# Fitting a nanobody to an HdeA/HdeB family protein

A surface that mixes charge with grease poses an awkward chemical problem. Its nonpolar side chains favor being covered, while its carboxylates are costly to take out of water unless they find a polar partner. Our target, an HdeA/HdeB family protein from Roseivivax, offers such a site: a mostly helical patch where glutamates sit beside leucines and tryptophans.

Target sequence: MKTIWIATAACLGLAAPALAQSGADECGLQAEIVMRVVEARQDGADAERALTDVVQGLSGEGEKYAETVPLMAEWIYSLDRDVLGPAIGEAWATQCAQM

Starting nanobody: EVQLQASGGGLVQAGGSLRLSCAASGRTSSILAMAWFRQAPGKEREFVTAIMWRGRYTSYTDSVKGRFTISRDNAKNTVYLEMNSLKPEDTAVYYCATIVGPPGPGMRSPRAYQYWGQGTQVTVSS

Predicted complex (target, then binder):
């Protein structure tokens, strides 16, 4: 249940609403970031360019994962190009949730 | 499976230098990153530094920035830790470790690492 927050409307302007569940939301946010690295590779970027672009594009709750992006890039650029697709983000989320 | 062999520890006076090595063998193609952690008596293991196995990204804990440098020799599957301006508080067993799968936690968490070396003792006398 979500009696919690309209705390989104916290009076301080910069106060962001807390997400309802941190564990599942954390893995989902990471999977979204993983998919940005996948898309960068599909668009022709090398690993360093993807790392830089994805980190610069992080905002909000995603900023805390800036140090994880290098690992995401290392993993994604080790894969065969023909397996790149939405399943990669799902695999990350599944492995993340088992931790 | 990955096997890790750390070496290069020893006794050194404060202000001195040491170079640690961590040689990886086995299924090294599965490695994503390698790191050094250290553990002083009675304390938990703490992150020191990490390097991507193929990329250039490195990360350092604040207390060693400017004094320690991590590097990699791809031909030897070996990672080095150059430690300069050593202080007594650097005294610890230094462990190397590897990440071999998509980690949930970041590279500073010991939980992210699947394989660990035996460790090498570094002792810095005042």

Nothing here is measured at the bench; every structure and outcome comes from a predictive model. Residues are numbered sequentially along each chain, without an antibody numbering scheme.

All three of the nanobody's binding loops reach the site. CDR1 touches target E74 and W75, CDR2 lies around E48, P70, L71 and E74, and CDR3 stretches from E67 across L71 toward W92 and M99. Each design mutates the current lead, initially the starting nanobody, and is compared with it.

## 1. I99V

Up, down or flat: where does binding go after I99V?

Prediction: Down. Binder I99, in CDR3, rests against target L71, and valine does too. Valine is one carbon smaller, so it plausibly fills the space beside that leucine less well. The lead keeps its isoleucine.

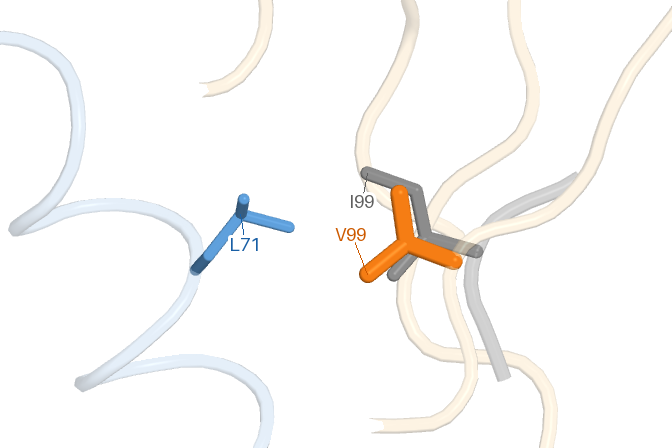
I99V beside target L71, with the old side chain in gray, the new one in orange and target residues in blue. Each close-up shows one of several predicted models, with close polar atoms joined by dashes; a bond that most other predictions lack is treated as absent in the text.

## 2. R108N

How would a binder carrying R108N fare against the current lead?

Prediction: Likely worse. In CDR3, R108 forms a salt bridge with target E67. Asparagine, shorter and neutral, finds no lasting contact with the target. The lost charge pair is the probable cost, and R108 stays.

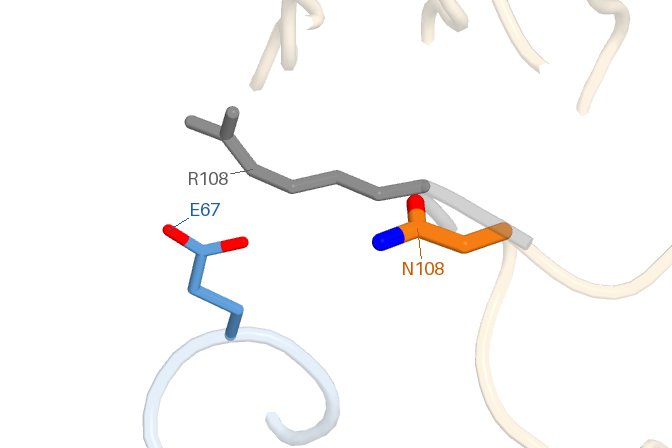
The R108N mutation and target E67.

## 3. R56Y+G104D

After R56Y+G104D, does binding go down?

Prediction: Yes, it falls. In CDR2, R56 leans on target E48. Tyrosine does more, contacting A47, E48 and L51 and hydrogen bonding to E74 and to the backbone of P70 and E74. Binder Y57 also reaches target L51. In CDR3, G104 only grazes target Q30, C96 and M99, whereas aspartate settles against M99.

The added contacts don't explain the decline. The pair does make the binder more negative opposite an acidic site, which may count against it. Neither mutation is kept.

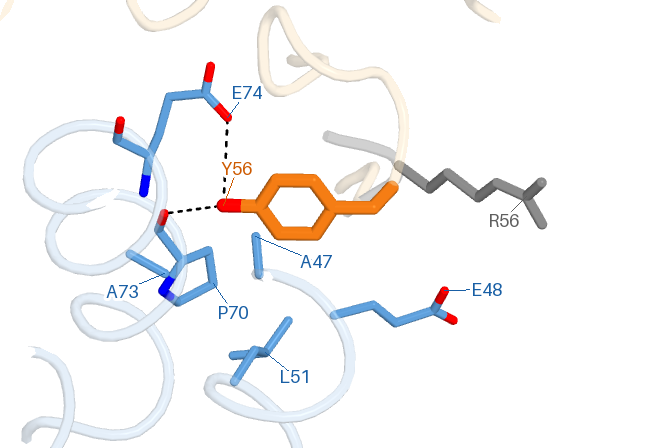
R56Y among target A47, E48, L51, P70, A73 and E74.

## 4. P103L+R108Y

Is P103L+R108Y likely to strengthen binding?

Prediction: No, it probably weakens it greatly. In the lead's CDR3, P103 lies against target L71 and W92, and R108 pairs with E67. The variant has no reliable placement on the target, so its contacts are unknown. Tyrosine cannot form the salt bridge, but this design cannot divide the blame between the two mutations. The lead stands.

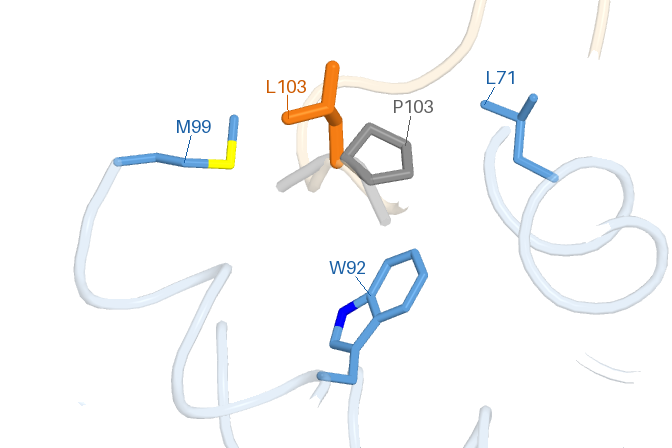
P103L with target L71, W92 and M99.

## 5. L32I+R56M

True or false: L32I+R56M would favor binding relative to the current lead.

Prediction: False; it would disfavor binding. In CDR1, isoleucine keeps leucine's contacts with target E74 and W75. Methionine at binder position 56 trades target E48 for A47, A73 and E74. Binder R54 gains a contact with target Y77, but G55 loses its backbone hydrogen bond to E74. That bond or the missing positive charge could account for the drop, as could isoleucine's different branching. Both mutations are set aside.

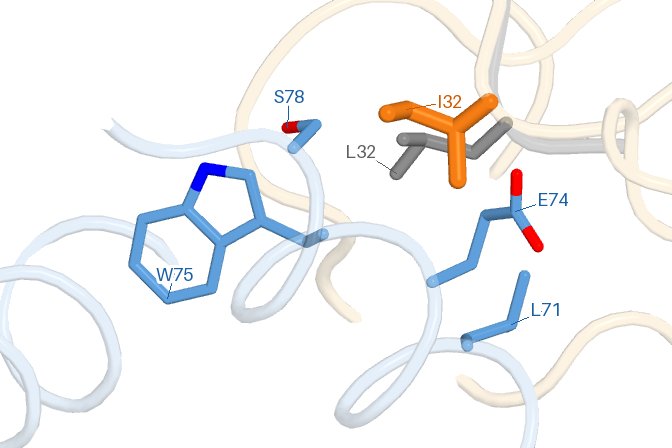
L32I near target L71, E74, W75 and S78.

## 6. M52Y+S59D

Does the M52Y+S59D variant bind more tightly than the current lead?

Prediction: No; binding is much weaker. Both positions are in CDR2, where M52 nestles against target P70, L71 and E74 and S59 has no persistent contact. The model cannot dock the variant convincingly. A rigid ring may not fit where flexible methionine does, or aspartate may be repelled by the acidic surface. The lead is unchanged.

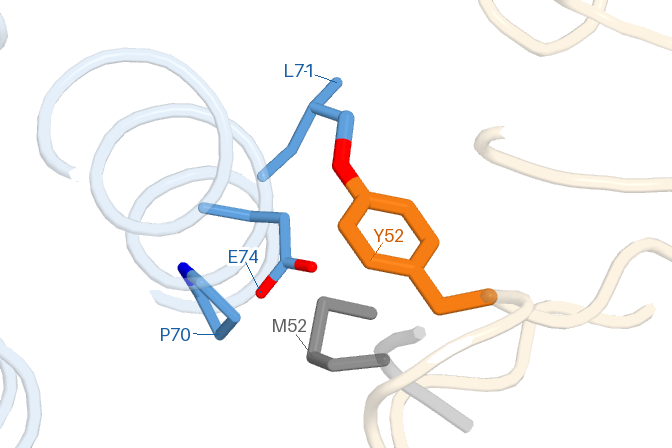
M52Y with target P70, L71 and E74.

## 7. G55K+Y57K

Does G55K+Y57K move binding up, move it down or leave it flat?

Prediction: Down, by a lot. In the lead's CDR2, the backbone of G55 hydrogen bonds to target E74, and Y57 covers P70. With two lysines, no dependable binding mode emerges. Positive charge might seem a natural match for glutamates, but lysine is expensive to bury and is probably a poor substitute for a ring against proline. Neither is adopted.

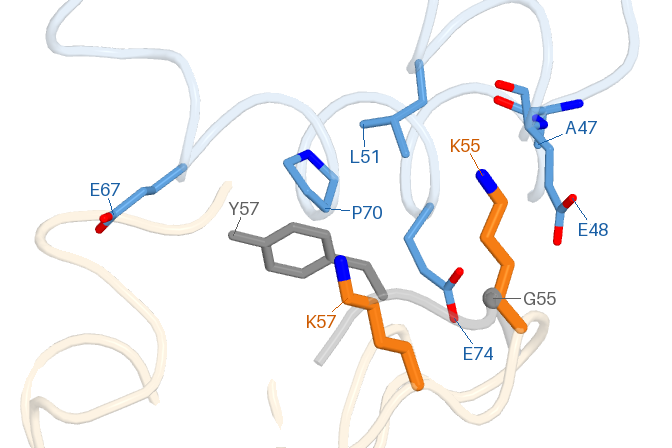
G55K and Y57K with target A47, E48, L51, E67, P70 and E74.

## 8. L32K+P102R

Were the binder to carry L32K+P102R, how would it compare with the current lead?

Prediction: Likely far worse. Binder L32 contacts target E74 and W75, while P102 in CDR3 contacts W75 and Q95. The variant's position on the target is too uncertain to interpret. Both mutations replace a nonpolar neighbor of W75 with a long charged one, which may spoil the fit around that ring. The lead keeps L32 and P102.

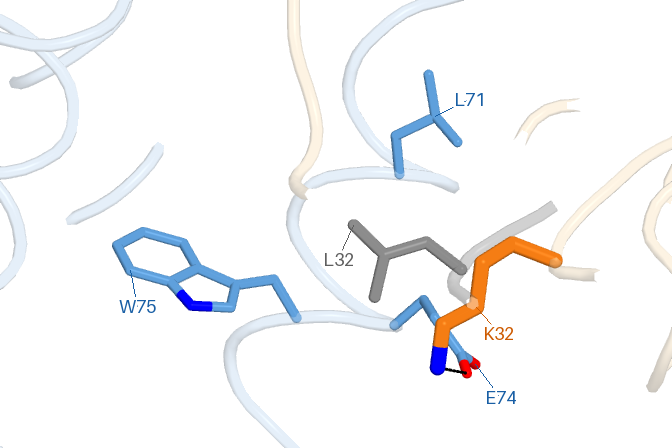
L32K beside target L71, E74 and W75.

## 9. L32G+G104D

Does binding fall with L32G+G104D?

Prediction: Yes, steeply. Glycine removes the binder side chain that meets target E74 and W75, and aspartate adds bulk and charge where G104 only brushes the surface. No trustworthy complex results. G104D still allowed docking in design 3, which casts suspicion on L32G without isolating it. The pair is dropped.

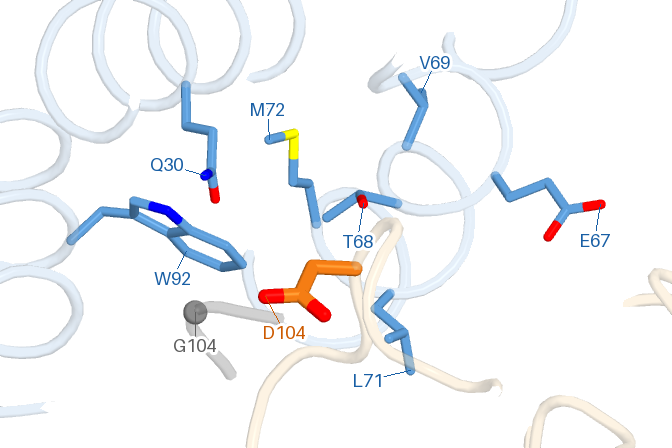
G104D, with the variant laid onto the earlier design's pose, near target Q30, E67, T68, V69, L71, M72 and W92.

## 10. M107L+R108M

Should we expect M107L+R108M to strengthen binding?

Prediction: No, it probably weakens it. Leucine at CDR3 position 107 preserves methionine's contact with target L71. At 108, methionine has much of arginine's length but no charge, and the salt bridge to target E67 dwindles to a glancing touch. This echoes design 2, although M107L may contribute. The lead holds.

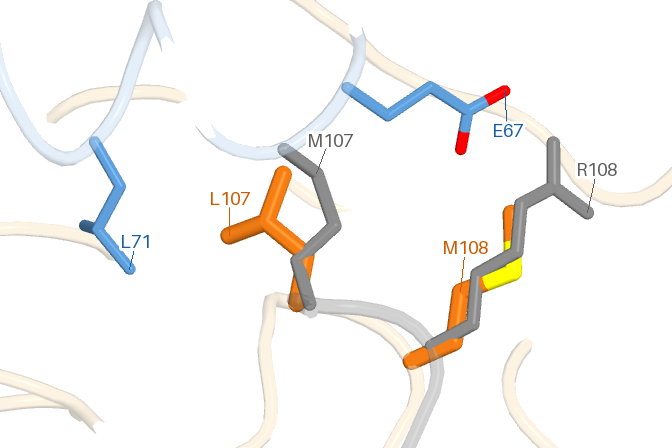
M107L and R108M with target E67 and L71.

## 11. G55I+G101N

True or false: G55I+G101N would improve on the current lead's binding.

Prediction: True. Isoleucine at CDR2 position 55 retains the backbone hydrogen bond to target E74 and adds a side chain against A47, E48, A73 and E74. The two alanines and the carbon stems of the glutamates can offer it a nonpolar seat. Binder M107 also picks up target P70.

Position 101, in CDR3, has no stable target contact as either glycine or asparagine. The contacts point toward I55, but N101 could help by shaping its loop. Both mutations go into the new lead.

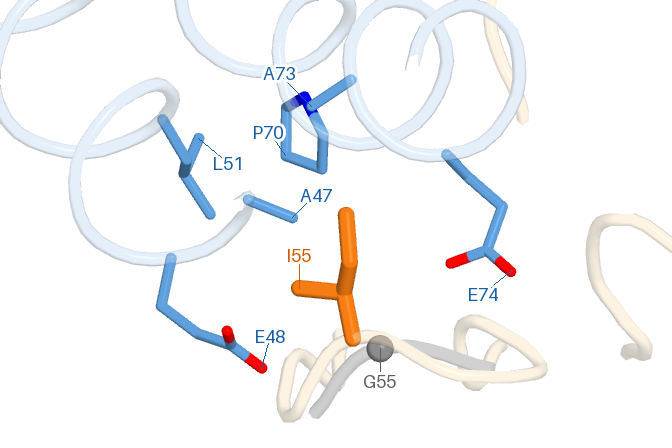
G55I among target A47, E48, L51, P70, A73 and E74.

## 12. M107R

Does the M107R variant hold the target more tightly than the current lead?

Prediction: No; binding is far weaker. Binder M107 lies against target P70. Arginine turns to E67 instead, touching it, forming a salt bridge and hydrogen bonding to its backbone. These contacts look favorable and don't explain the result. Perhaps a second arginine beside R108 competes for the same glutamate, or its charge is poorly accommodated here. M107 stays.

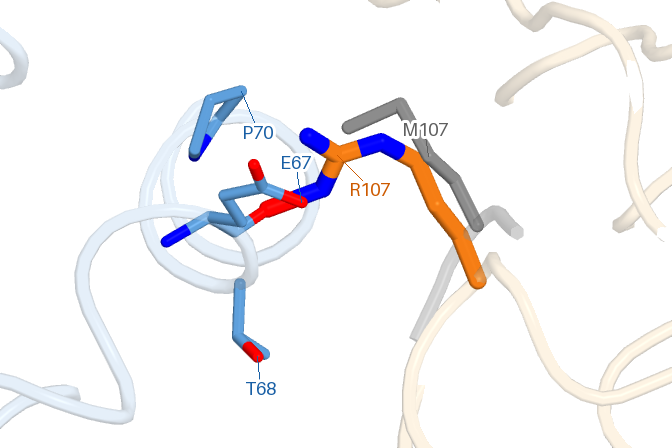
M107R with target E67, T68 and P70.

## 13. R111T

Up, down or flat for binding after R111T?

Prediction: Flat. In CDR3, R111 scarcely reaches target M99, and threonine makes no lasting contact. Binder M107 also loses its contact with target P70, at no apparent net cost. This arginine seems peripheral, and with nothing gained the lead remains as it is.

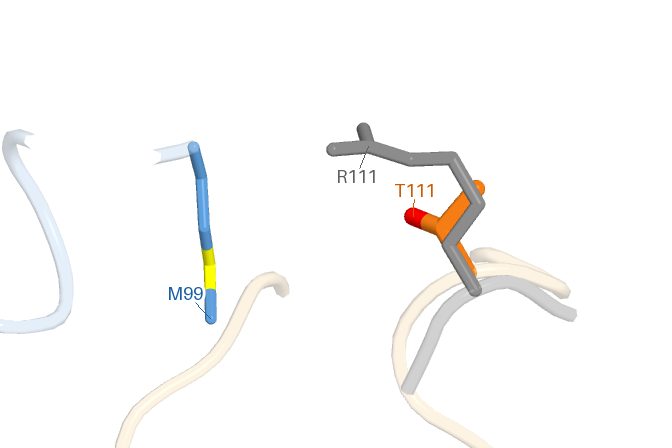
R111T and target M99.

## 14. R54F

How would an R54F binder do relative to the current lead?

Prediction: Likely worse. In CDR2, R54 engages target E74 through a backbone hydrogen bond, close packing and a salt bridge. Phenylalanine preserves the first two but cannot supply the third, suggesting that the charge matters here. R54 is retained.

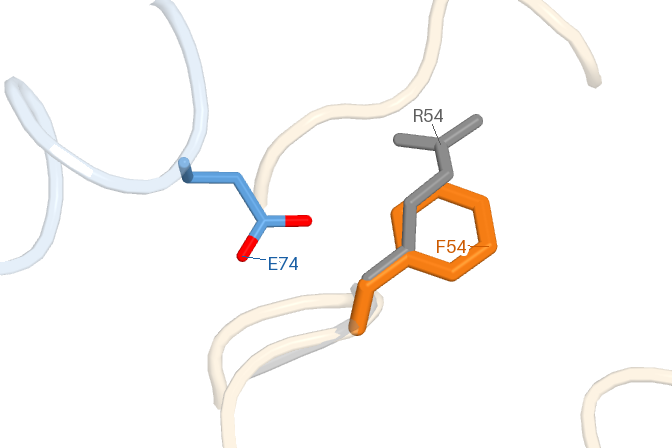
R54F next to target E74.

## 15. Y57R

With Y57R, does binding decline?

Prediction: Yes, it does. Arginine keeps tyrosine's contact with target P70, reaches L51, forms a salt bridge with E48 and hydrogen bonds to T52. Elsewhere, binder W53 gains a backbone hydrogen bond to target E74, S59 bonds to E67 and I55 touches L51, while M107 leaves P70.

So many gains leave the decline unexplained. One possibility is that an aromatic ring simply suits the proline better. The lead keeps Y57.

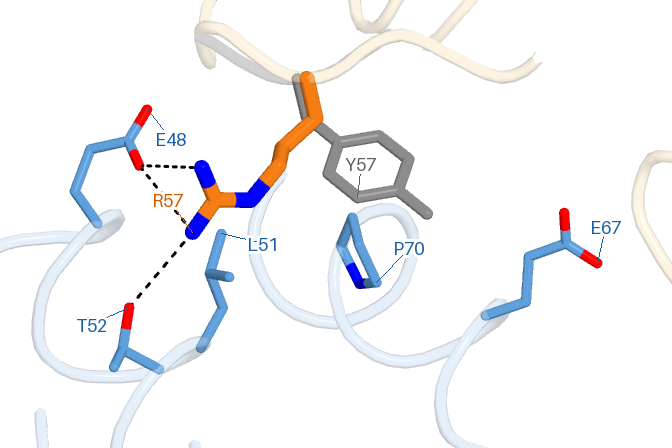
Y57R with target E48, L51, T52, E67 and P70.

## 16. I55L+Y57N

Is tighter binding likely with I55L+Y57N?

Prediction: No, weaker binding is more likely. Leucine keeps the backbone hydrogen bond to target E74 but shifts its packing from E48 to P70. Asparagine still touches P70, with less surface than tyrosine offers. Binder R56 loses a backbone hydrogen bond to target E48 and M107 leaves P70, though R111 gains a hydrogen bond to the backbone of M99. Either mutation could be responsible, and neither is carried forward.

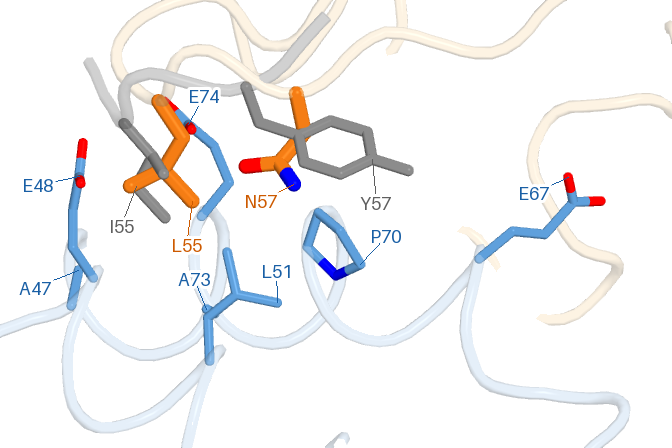
I55L and Y57N with target A47, E48, L51, E67, P70, A73 and E74.

## 17. I55F

True or false: I55F would favor binding over the current lead.

Prediction: False; it would strongly disfavor binding. Like leucine, phenylalanine contacts target A47, P70, A73 and E74, keeps the backbone bond to E74 and gives up E48. Binder R56 again loses its backbone hydrogen bond to E48. The spot appears to be selective for shape, and a broad ring may push the loop out of position. I55 stays.

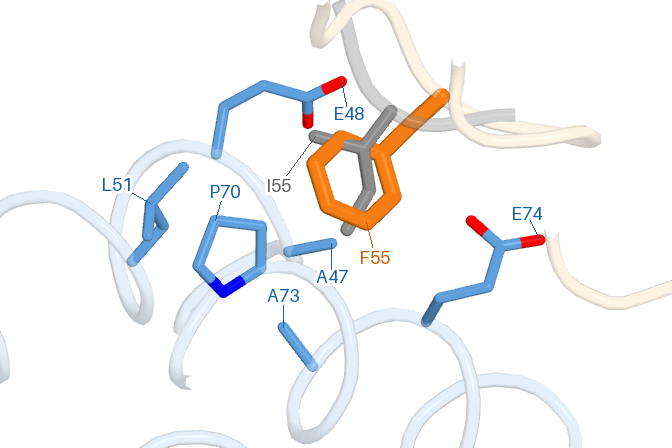
I55F among target A47, E48, L51, P70, A73 and E74.

## 18. P103L

Does the P103L variant bind more tightly than the current lead?

Prediction: Yes, it binds more tightly. Proline at this CDR3 position contacts target L71 and W92. Leucine leaves L71, keeps W92 and extends to Q95, C96 and M99, a largely nonpolar patch that plausibly suits its longer reach. Binder P105 gives up target M99, and Y57 gains L51.

The same mutation was part of design 4, so the poor result there may reflect R108Y or the absence of G55I+G101N. Here P103L joins the lead.

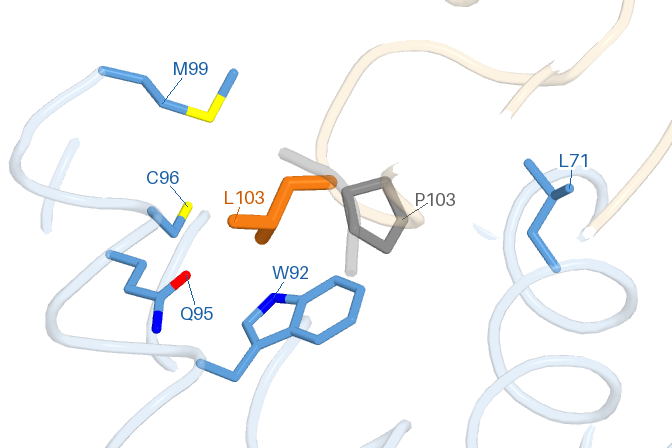
P103L with target L71, W92, Q95, C96 and M99.

## What this target wants

The best design carries G55I+G101N+P103L. It is predicted to bind far better than the starting nanobody, with a confidently modelled interface.

Final sequence: EVQLQASGGGLVQAGGSLRLSCAASGRTSSILAMAWFRQAPGKEREFVTAIMWRIRYTSYTDSVKGRFTISRDNAKNTVYLEMNSLKPEDTAVYYCATIVNPLGPGMRSPRAYQYWGQGTQVTVSS

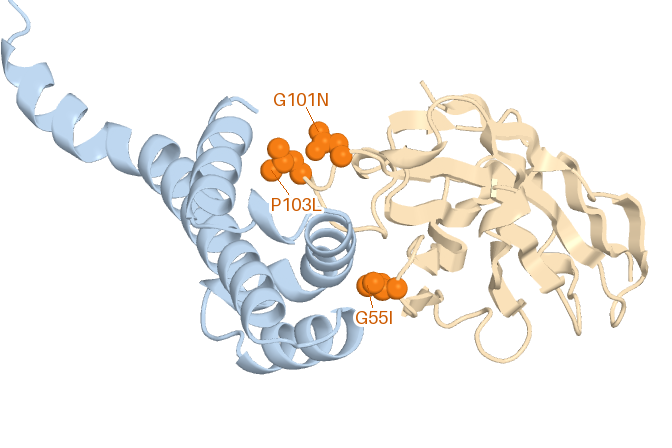
The whole final complex, with the target in pale blue, the binder in pale orange and the side chains that differ from the start as orange spheres.

The predictions favor nonpolar side chains of the right shape: isoleucine at binder position 55 against target A47, E48, A73 and E74, isoleucine at 99 against L71, and leucine at 103 against W92, Q95, C96 and M99. They also favor keeping binder M107 and Y57 by target P70. Binder L32 and P102 flank target W75, and M52 covers P70 and L71, though these three are only ever changed in pairs of mutations.

Polar contacts are favored at particular places. Binder R108 pairs with target E67, the backbone at 54 and 55 bonds to E74, and the backbone at 56 bonds to E48. Arginine is preferred to phenylalanine at 54, although its salt bridge is not seen in the final model. Position 111 appears tolerant, and the role of N101 remains open.

The predictions argue against shrinking I99, putting phenylalanine at 55 or removing the charge at 108. They also discourage swapping packing residues for charged ones just because the target is acidic: arginines at 57 and 107 each make a new salt bridge, yet both lower the predicted binding.